Student: The target is the transcription regulator PadR N-terminal domain-containing protein, with this sequence: MTLNRKFFLGFIRIHILHKASQGEIYGVQMIKELENHGYEVSPGTMYPILHALEREGFLKSRKENVQGKIRKYYRITGKGQKILTESRKKVSELTREIMV

The starting nanobody, numbered sequentially along its chain, is: QVQLQESGGGLVQAGDSLRLSCTTSGSTFRLILIGWFRQAPGEEREFGASILWFGMTLYADSVKGRFTISRDNAKNTVYLQMNSLKAEDTAVYYCAALYPTDKDYSSLRVYWGQGTQVTVSS

Here is the predicted structure of the unmutated complex.
Amino acid sequence: MTLNRKFFLGFIRIHILHKASQGEIYGVQMIKELENHGYEVSPGTMYPILHALEREGFLKSRKENVQGKIRKYYRITGKGQKILTESRKKVSELTREIMV
Amino acid sequence: QVQLQESGGGLVQAGDSLRLSCTTSGSTFRLILIGWFRQAPGEEREFGASILWFGMTLYADSVKGRFTISRDNAKNTVYLQMNSLKAEDTAVYYCAALYPTDKDYSSLRVYWGQGTQVTVSS
């Protein structure tokens, strides 16, 4: 059974929310974390996902001056935590379906 | 060729613990998700537990609180610790893994192990 790229991007969204539930995150951090797991995800893919998650109300950002550079930090919202919980159920359902 | 090999099954008494192992090999790509499924005679294969590449774990309600999935990346091995075993846990336990098929992640594919028997007597 094969699944298309939309499933991979969906797993990236869940990964972002999971990390955000543990503390604030930023774009370069997430790109590097995925690279450490062997996944090359460009800024052109990562930043639109972060932006969409914020627009949907799942993340909230703030800006901070870090050694003269402005960095955008994201935190998970209450709505984001609920979607993360629902995503765990969806992954369980998907796992049952792809394994049949 | 991706290969998954289960081990650790056997015959135990109700209330006992047992640890299953699943060792993976042969992939040029990184694991997306790996998990455990079980099938009792005459029943459909059911989800037990899984772990994603970033460490998030998922459990079926029937095993939550009794089973724990964990991963040792250095050994390419995933474990299922099964505590407080019951007769209804008797089944063949399969590991299964989801991998990308290419470097651009255009598709993902499922691979299965051969299964290991777990029998819980009362």

All structures and binding effects here are predictions, not measurements. What does Ser106→Thr do in the binder's CDR3?

Tutor: Predicted binding is about the same. Both residues form a backbone-to-backbone hydrogen bond with the target's Arg5, a contact that does not directly involve the side chain. The starting design remains the baseline.

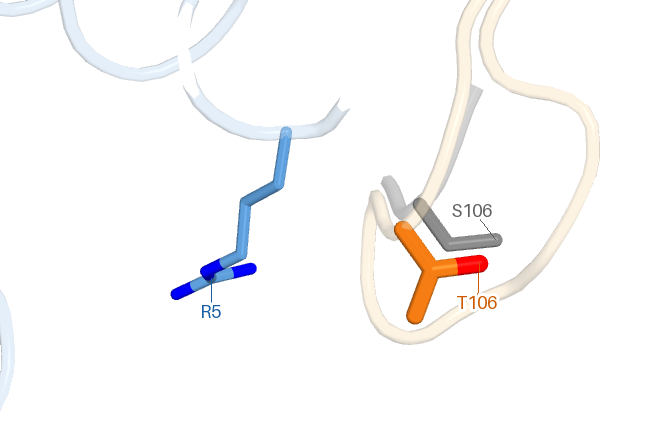
Ser106→Thr near target Arg5, with the old side chain gray, the new one orange and target residues blue. Dashes in these pictures mark polar contacts in a single prediction; the text counts only contacts that most of the models share.

Student: What about Phe54→Tyr + Val110→Trp?

Tutor: This mutant underperforms badly in silico. In the baseline, Phe54 of CDR2 lies against the target's Ile14, His15 and His18, while Val110 of CDR3 meets target Ile98 and Met99. Both replacements are larger and might crowd these sites, but the mutant cannot be placed reliably, and neither mutation can be blamed individually.

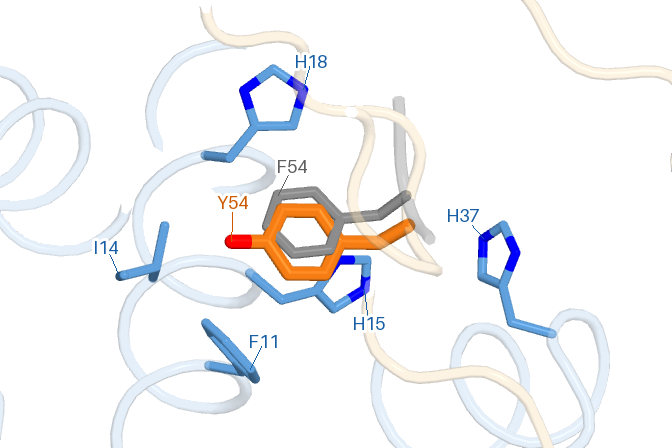
Phe54→Tyr with target Phe11, Ile14, His15, His18 and His37.

Student: How does Leu98→Val fare?

Tutor: It roughly matches the baseline in silico and is not kept. The shorter CDR3 side chain gives up contact with target Leu3 and Phe11, while the binder's Tyr105 gains a backbone hydrogen bond to target Arg5. Those leucine contacts appear dispensable.

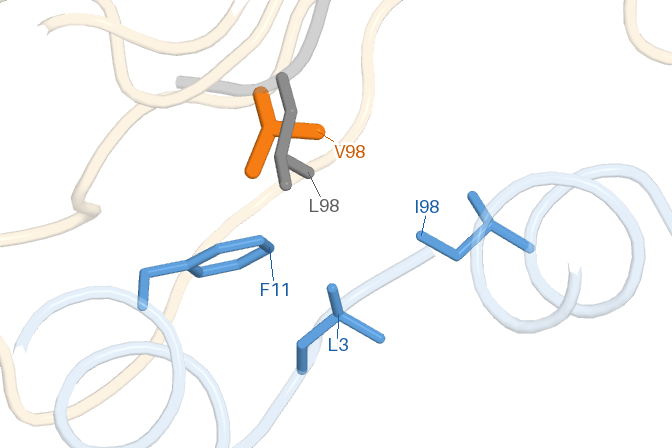
Leu98→Val with target Leu3, Phe11 and Ile98.

Student: And Met56→Ala, in CDR2?

Tutor: Predicted binding is much weaker. Methionine reaches the target's helical residues Ile14, His18 and Arg88, and with alanine no dependable binding arrangement emerges. The long, flexible side chain probably fills a space that a methyl group cannot.

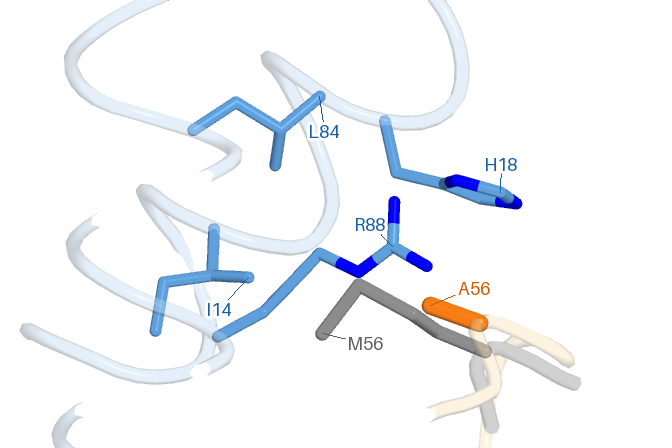
Met56→Ala with target Ile14, His18, Leu84 and Arg88.

Student: What happens with Tyr105→Lys?

Tutor: Computed binding hardly changes, so the baseline stays. This CDR3 tyrosine rests against target Phe8 and Tyr39 and hydrogen-bonds to the backbone of Glu40, whereas lysine only grazes Asn4 and Phe8. New contacts from binder Leu33 and Leu52 may compensate, though others are lost.

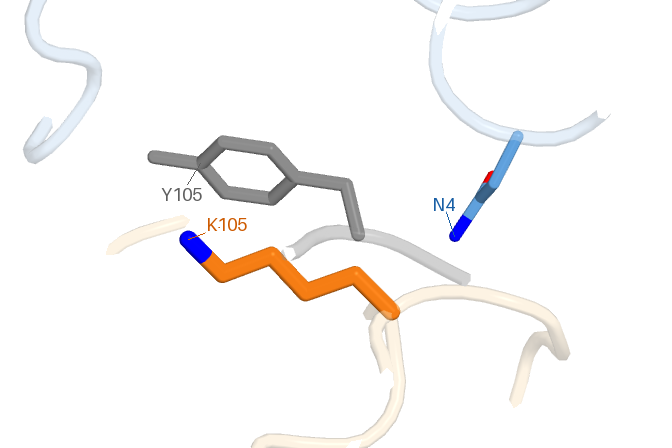
Tyr105→Lys near target Asn4, with the old binder laid onto the new pose.

Student: What comes of Leu58→Arg + Ser106→Leu?

Tutor: The pair underperforms by a wide margin in silico, and its position on the target is uncertain. Leu58 of CDR2 normally nestles against target Arg88 and Val91, so arginine could bring like charges together. However, the mutant also replaces the serine bonded to target Arg5, and the two effects cannot be separated.

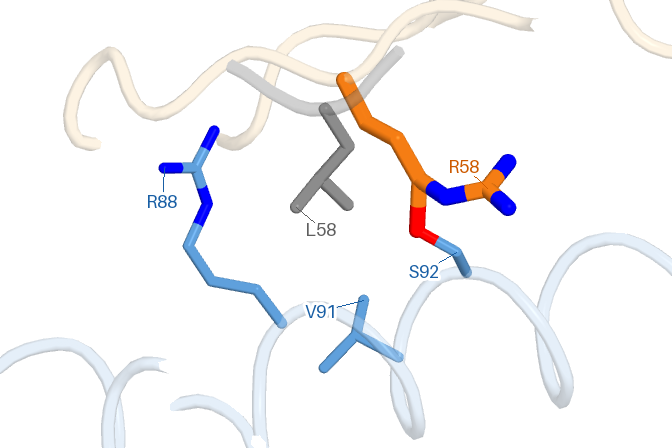
Leu58→Arg with target Arg88, Val91 and Ser92.

Student: How about Ile32→Leu + Ser107→Asp?

Tutor: Predicted binding stays level, and neither is kept. In CDR1, Ile32 touches target Phe8, Phe11 and Tyr39, with a backbone hydrogen bond to the last. Leucine retains only the nonpolar contact with Tyr39. Position 107 in CDR3 merely skims the target's N-terminus with either side chain.

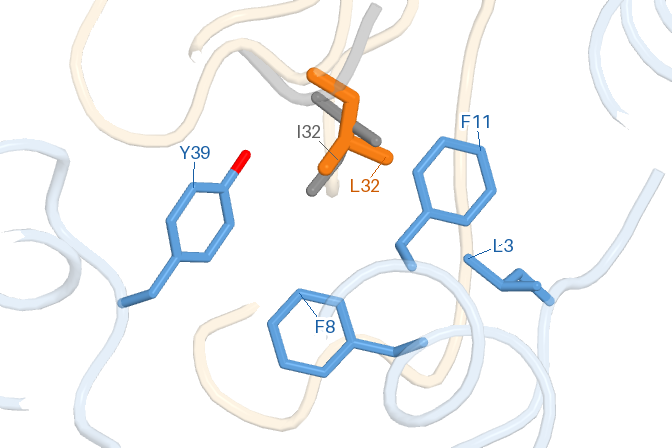
Ile32→Leu with target Leu3, Phe8, Phe11 and Tyr39.

Student: What does Phe54→His do?

Tutor: It makes predicted binding far weaker. Phenylalanine's fit against target Ile14, His15 and His18 gives way to a complex that cannot be modelled with confidence. Histidine is also aromatic, but smaller and more polar, which suggests this site needs a hydrophobic ring.

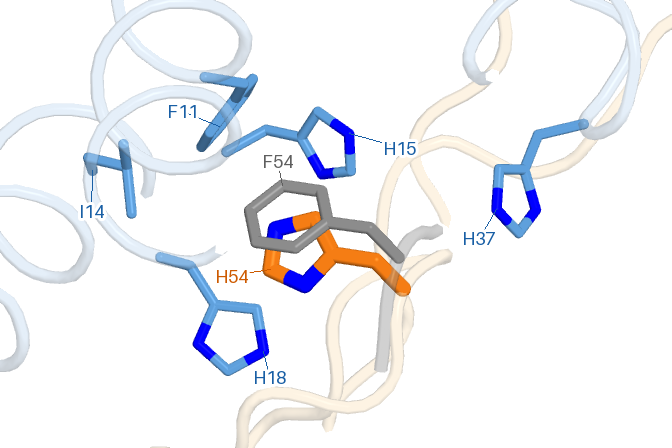
Phe54→His with target Phe11, Ile14, His15, His18 and His37.

Student: And Leu98→Lys + Val110→Trp?

Tutor: This mutant underperforms in silico. Lys98 loses leucine's contacts with target Leu3 and Phe11 and only brushes Ile98. Trp110 trades valine's nonpolar contacts for a hydrogen bond to the backbone of target Ile98. Binder Ser106 and Leu108 also lose their backbone bonds to target Arg5 and Leu3. CDR3 may be displaced, though which mutation is responsible is unclear.

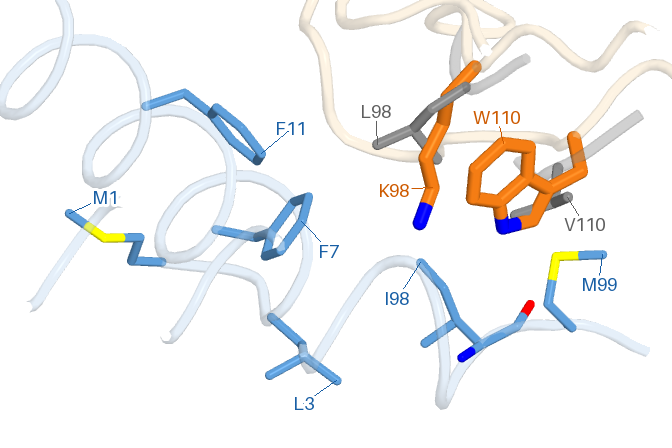
Leu98→Lys + Val110→Trp with target Met1, Leu3, Phe7, Phe11, Ile98 and Met99.

Student: What is the effect of Phe29→Leu + Trp53→Tyr?

Tutor: The pair outperforms in silico and becomes the baseline. In CDR1, Leu29 settles against target Gly38, where phenylalanine has no stable contact, and neighbouring Arg30 gains a backbone bond to target His37. In CDR2, Tyr53 keeps tryptophan's hydrogen bond to target His15 and its contacts with Leu34, His37 and Tyr39, but lets go of Phe11, Ile12 and the backbone bond to His37. CDR1 may sit better along the target's loop, although neither mutation can take the credit alone.

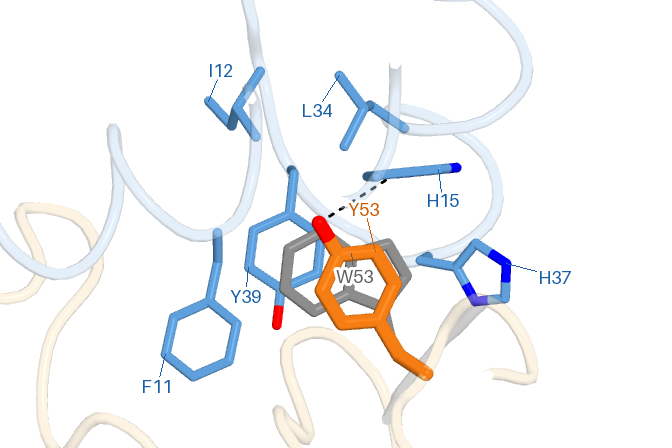
Trp53→Tyr with target Phe11, Ile12, His15, Leu34, His37 and Tyr39.

Student: How does Pro100→Val compare with that baseline?

Tutor: Predicted binding is stronger, and the mutation is carried forward. Proline makes no lasting contact from this CDR3 position, while valine lies against target Phe8 and Tyr39. Binder Asp104 and Tyr105 also gain backbone hydrogen bonds to target Arg5. A branched nonpolar side chain plausibly suits the two rings, and removing proline may let the loop adjust.

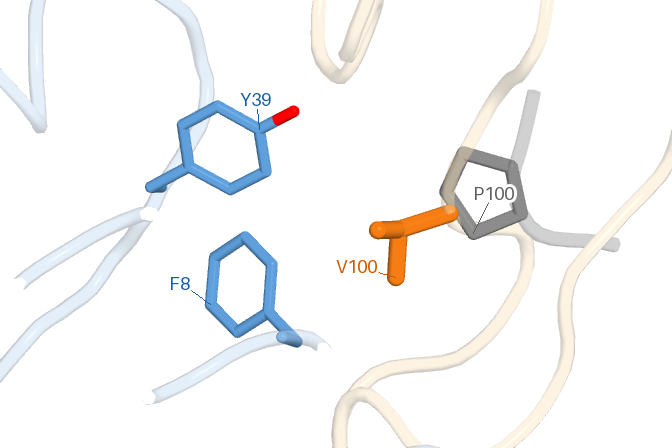
Pro100→Val with target Phe8 and Tyr39.

Student: What about Leu98→Lys by itself?

Tutor: It outperforms in silico and joins the baseline. Leucine here touches only target Met99. Lysine contacts both Ile98 and Met99 and hydrogen-bonds to the Ile98 backbone, while framework Glu44 gains a salt bridge with target Arg96. Its hydrocarbon stem and polar tip seem to suit the end of this helix. The earlier Lys98 mutant has both Trp110 and a different baseline, and either could explain the contrast.

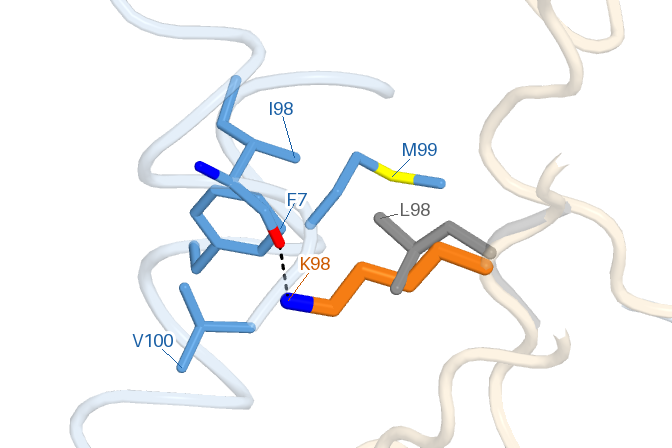
Leu98→Lys with target Phe7, Ile98, Met99 and Val100.

Student: What happens with Leu58→Phe + Ser107→Tyr?

Tutor: Predicted binding is much weaker. Phe58 keeps leucine's contacts with target Arg88 and Val91 and adds Ser92 and Thr95, while Tyr107, like serine, hardly reaches the N-terminus. Framework Phe37, however, loses target Thr95 and Met99 and meets Ile98 instead. Added bulk may shift the binder along this helix, though neither mutation is isolated.

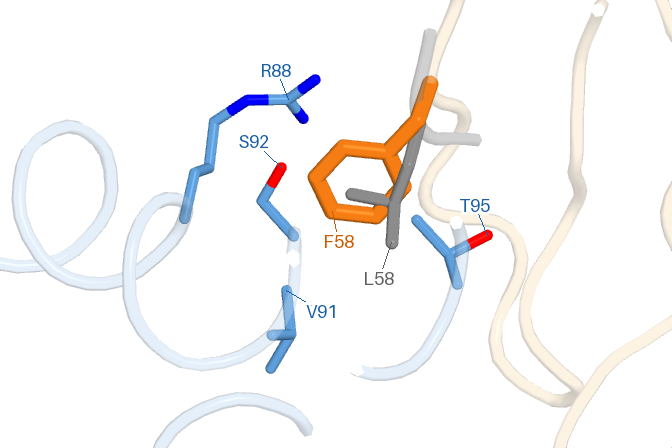
Leu58→Phe with target Arg88, Val91, Ser92 and Thr95.

Student: And Phe54→His on the current baseline?

Tutor: It again underperforms heavily in silico. Histidine stays against target His15 and His18 but loses Ile14, which supports the idea that covering this nonpolar residue matters.

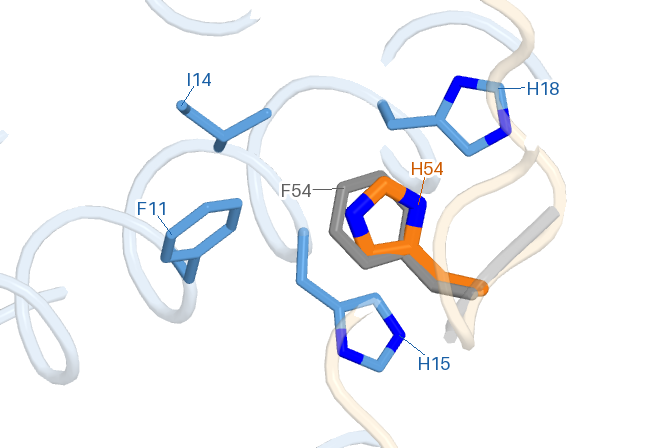
Phe54→His with target Phe11, Ile14, His15 and His18.

Student: What does Tyr59→Gln do?

Tutor: Computed binding is essentially unchanged, and tyrosine stays. Either side chain at this CDR2 position makes only glancing contact with target Ser92, so there is probably little to gain or lose.

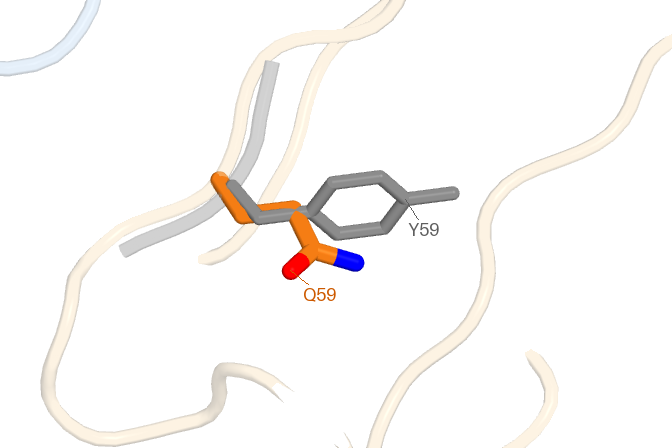
Tyr59→Gln, with no target residue close enough to be drawn.

Student: How does Tyr53→Asn + Tyr59→His fare?

Tutor: Far weaker binding is predicted. Asn53 touches target Phe11 and His37 but loses the His15 hydrogen bond and the contacts with Leu34 and Tyr39. His59 loses the faint contact with target Ser92, and the binder's Glu44 salt bridge disappears. Since position 59 tolerates glutamine, the missing ring at 53 is the likelier cause, though that is an inference.

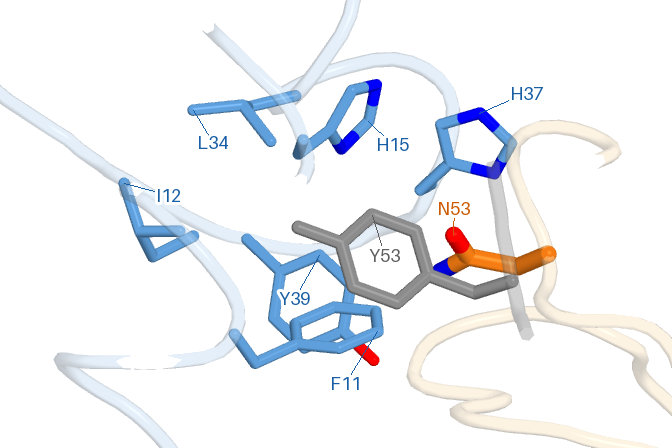
Tyr53→Asn with target Phe11, Ile12, His15, Leu34, His37 and Tyr39.

Student: What about Ser106→Asn?

Tutor: The mutant underperforms sharply in silico. In this baseline, serine touches target Thr2 and makes a backbone hydrogen bond to Asn4, which asparagine only grazes. Farther away, binder Glu44 loses its salt bridge. Threonine is tolerated in the starting design, so asparagine's longer reach or different shape may be the problem, but the contacts do not fully explain so large a drop.

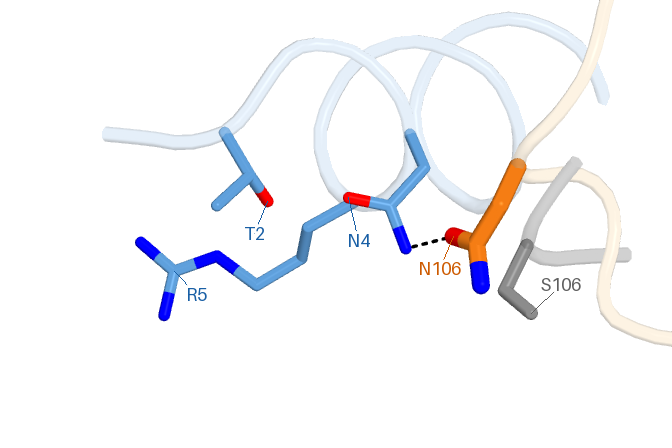
Ser106→Asn with target Thr2, Asn4 and Arg5.

Student: And Phe54→Ser?

Tutor: Predicted binding is far weaker. Serine keeps only target His15, losing Ile14 and His18, and the binder's Glu44 salt bridge and Thr57 backbone bond to target Arg88 also vanish. A small polar side chain apparently cannot cover this patch.

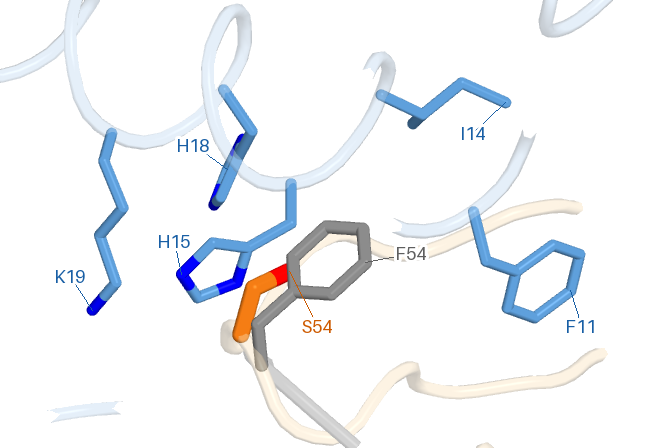
Phe54→Ser with target Phe11, Ile14, His15, His18 and Lys19.

Student: Which design comes out best overall?

Tutor: The one carrying Phe29→Leu + Trp53→Tyr + Pro100→Val + Leu98→Lys. It far outperforms the starting design in silico, with a confidently modelled interface. Its sequence is: QVQLQESGGGLVQAGDSLRLSCTTSGSTLRLILIGWFRQAPGEEREFGASILYFGMTLYADSVKGRFTISRDNAKNTVYLQMNSLKAEDTAVYYCAAKYVTDKDYSSLRVYWGQGTQVTVSS

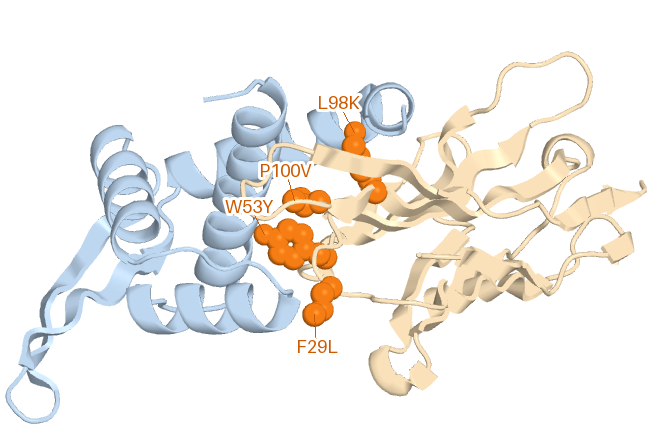
The final complex, with the target pale blue, the binder pale orange and side chains that differ from the start as orange spheres.

Student: So what does this target want from a binder?

Tutor: The predictions favor a largely hydrophobic CDR2 against the target's helices. That means phenylalanine at 54 over Ile14, His15 and His18, and a long nonpolar methionine at 56 reaching toward Arg88. Less certainly, since they change only in pairs, position 53 favors a ring that can hydrogen-bond to target His15, and 58 a moderately sized leucine against Val91.

In CDR3, they favor valine at 100 against target Phe8 and Tyr39, lysine at 98 reaching the target's Ile98 backbone, and a compact serine at 106 beside the N-terminus. Binder residues 29 to 31 follow the target's loop around Gly38 and Tyr39, while framework Phe37, Glu44 and Phe47 meet the target's stretch from Ser92 to Met99.

Binder positions 32, 59 and 105 each tolerate the occasional substitution without a predicted gain. The predictions argue against small or polar residues at 54, alanine at 56 and asparagine at 106. They also suggest caution with shrinking 53, adding bulk or positive charge at 58, and placing tryptophan at 110.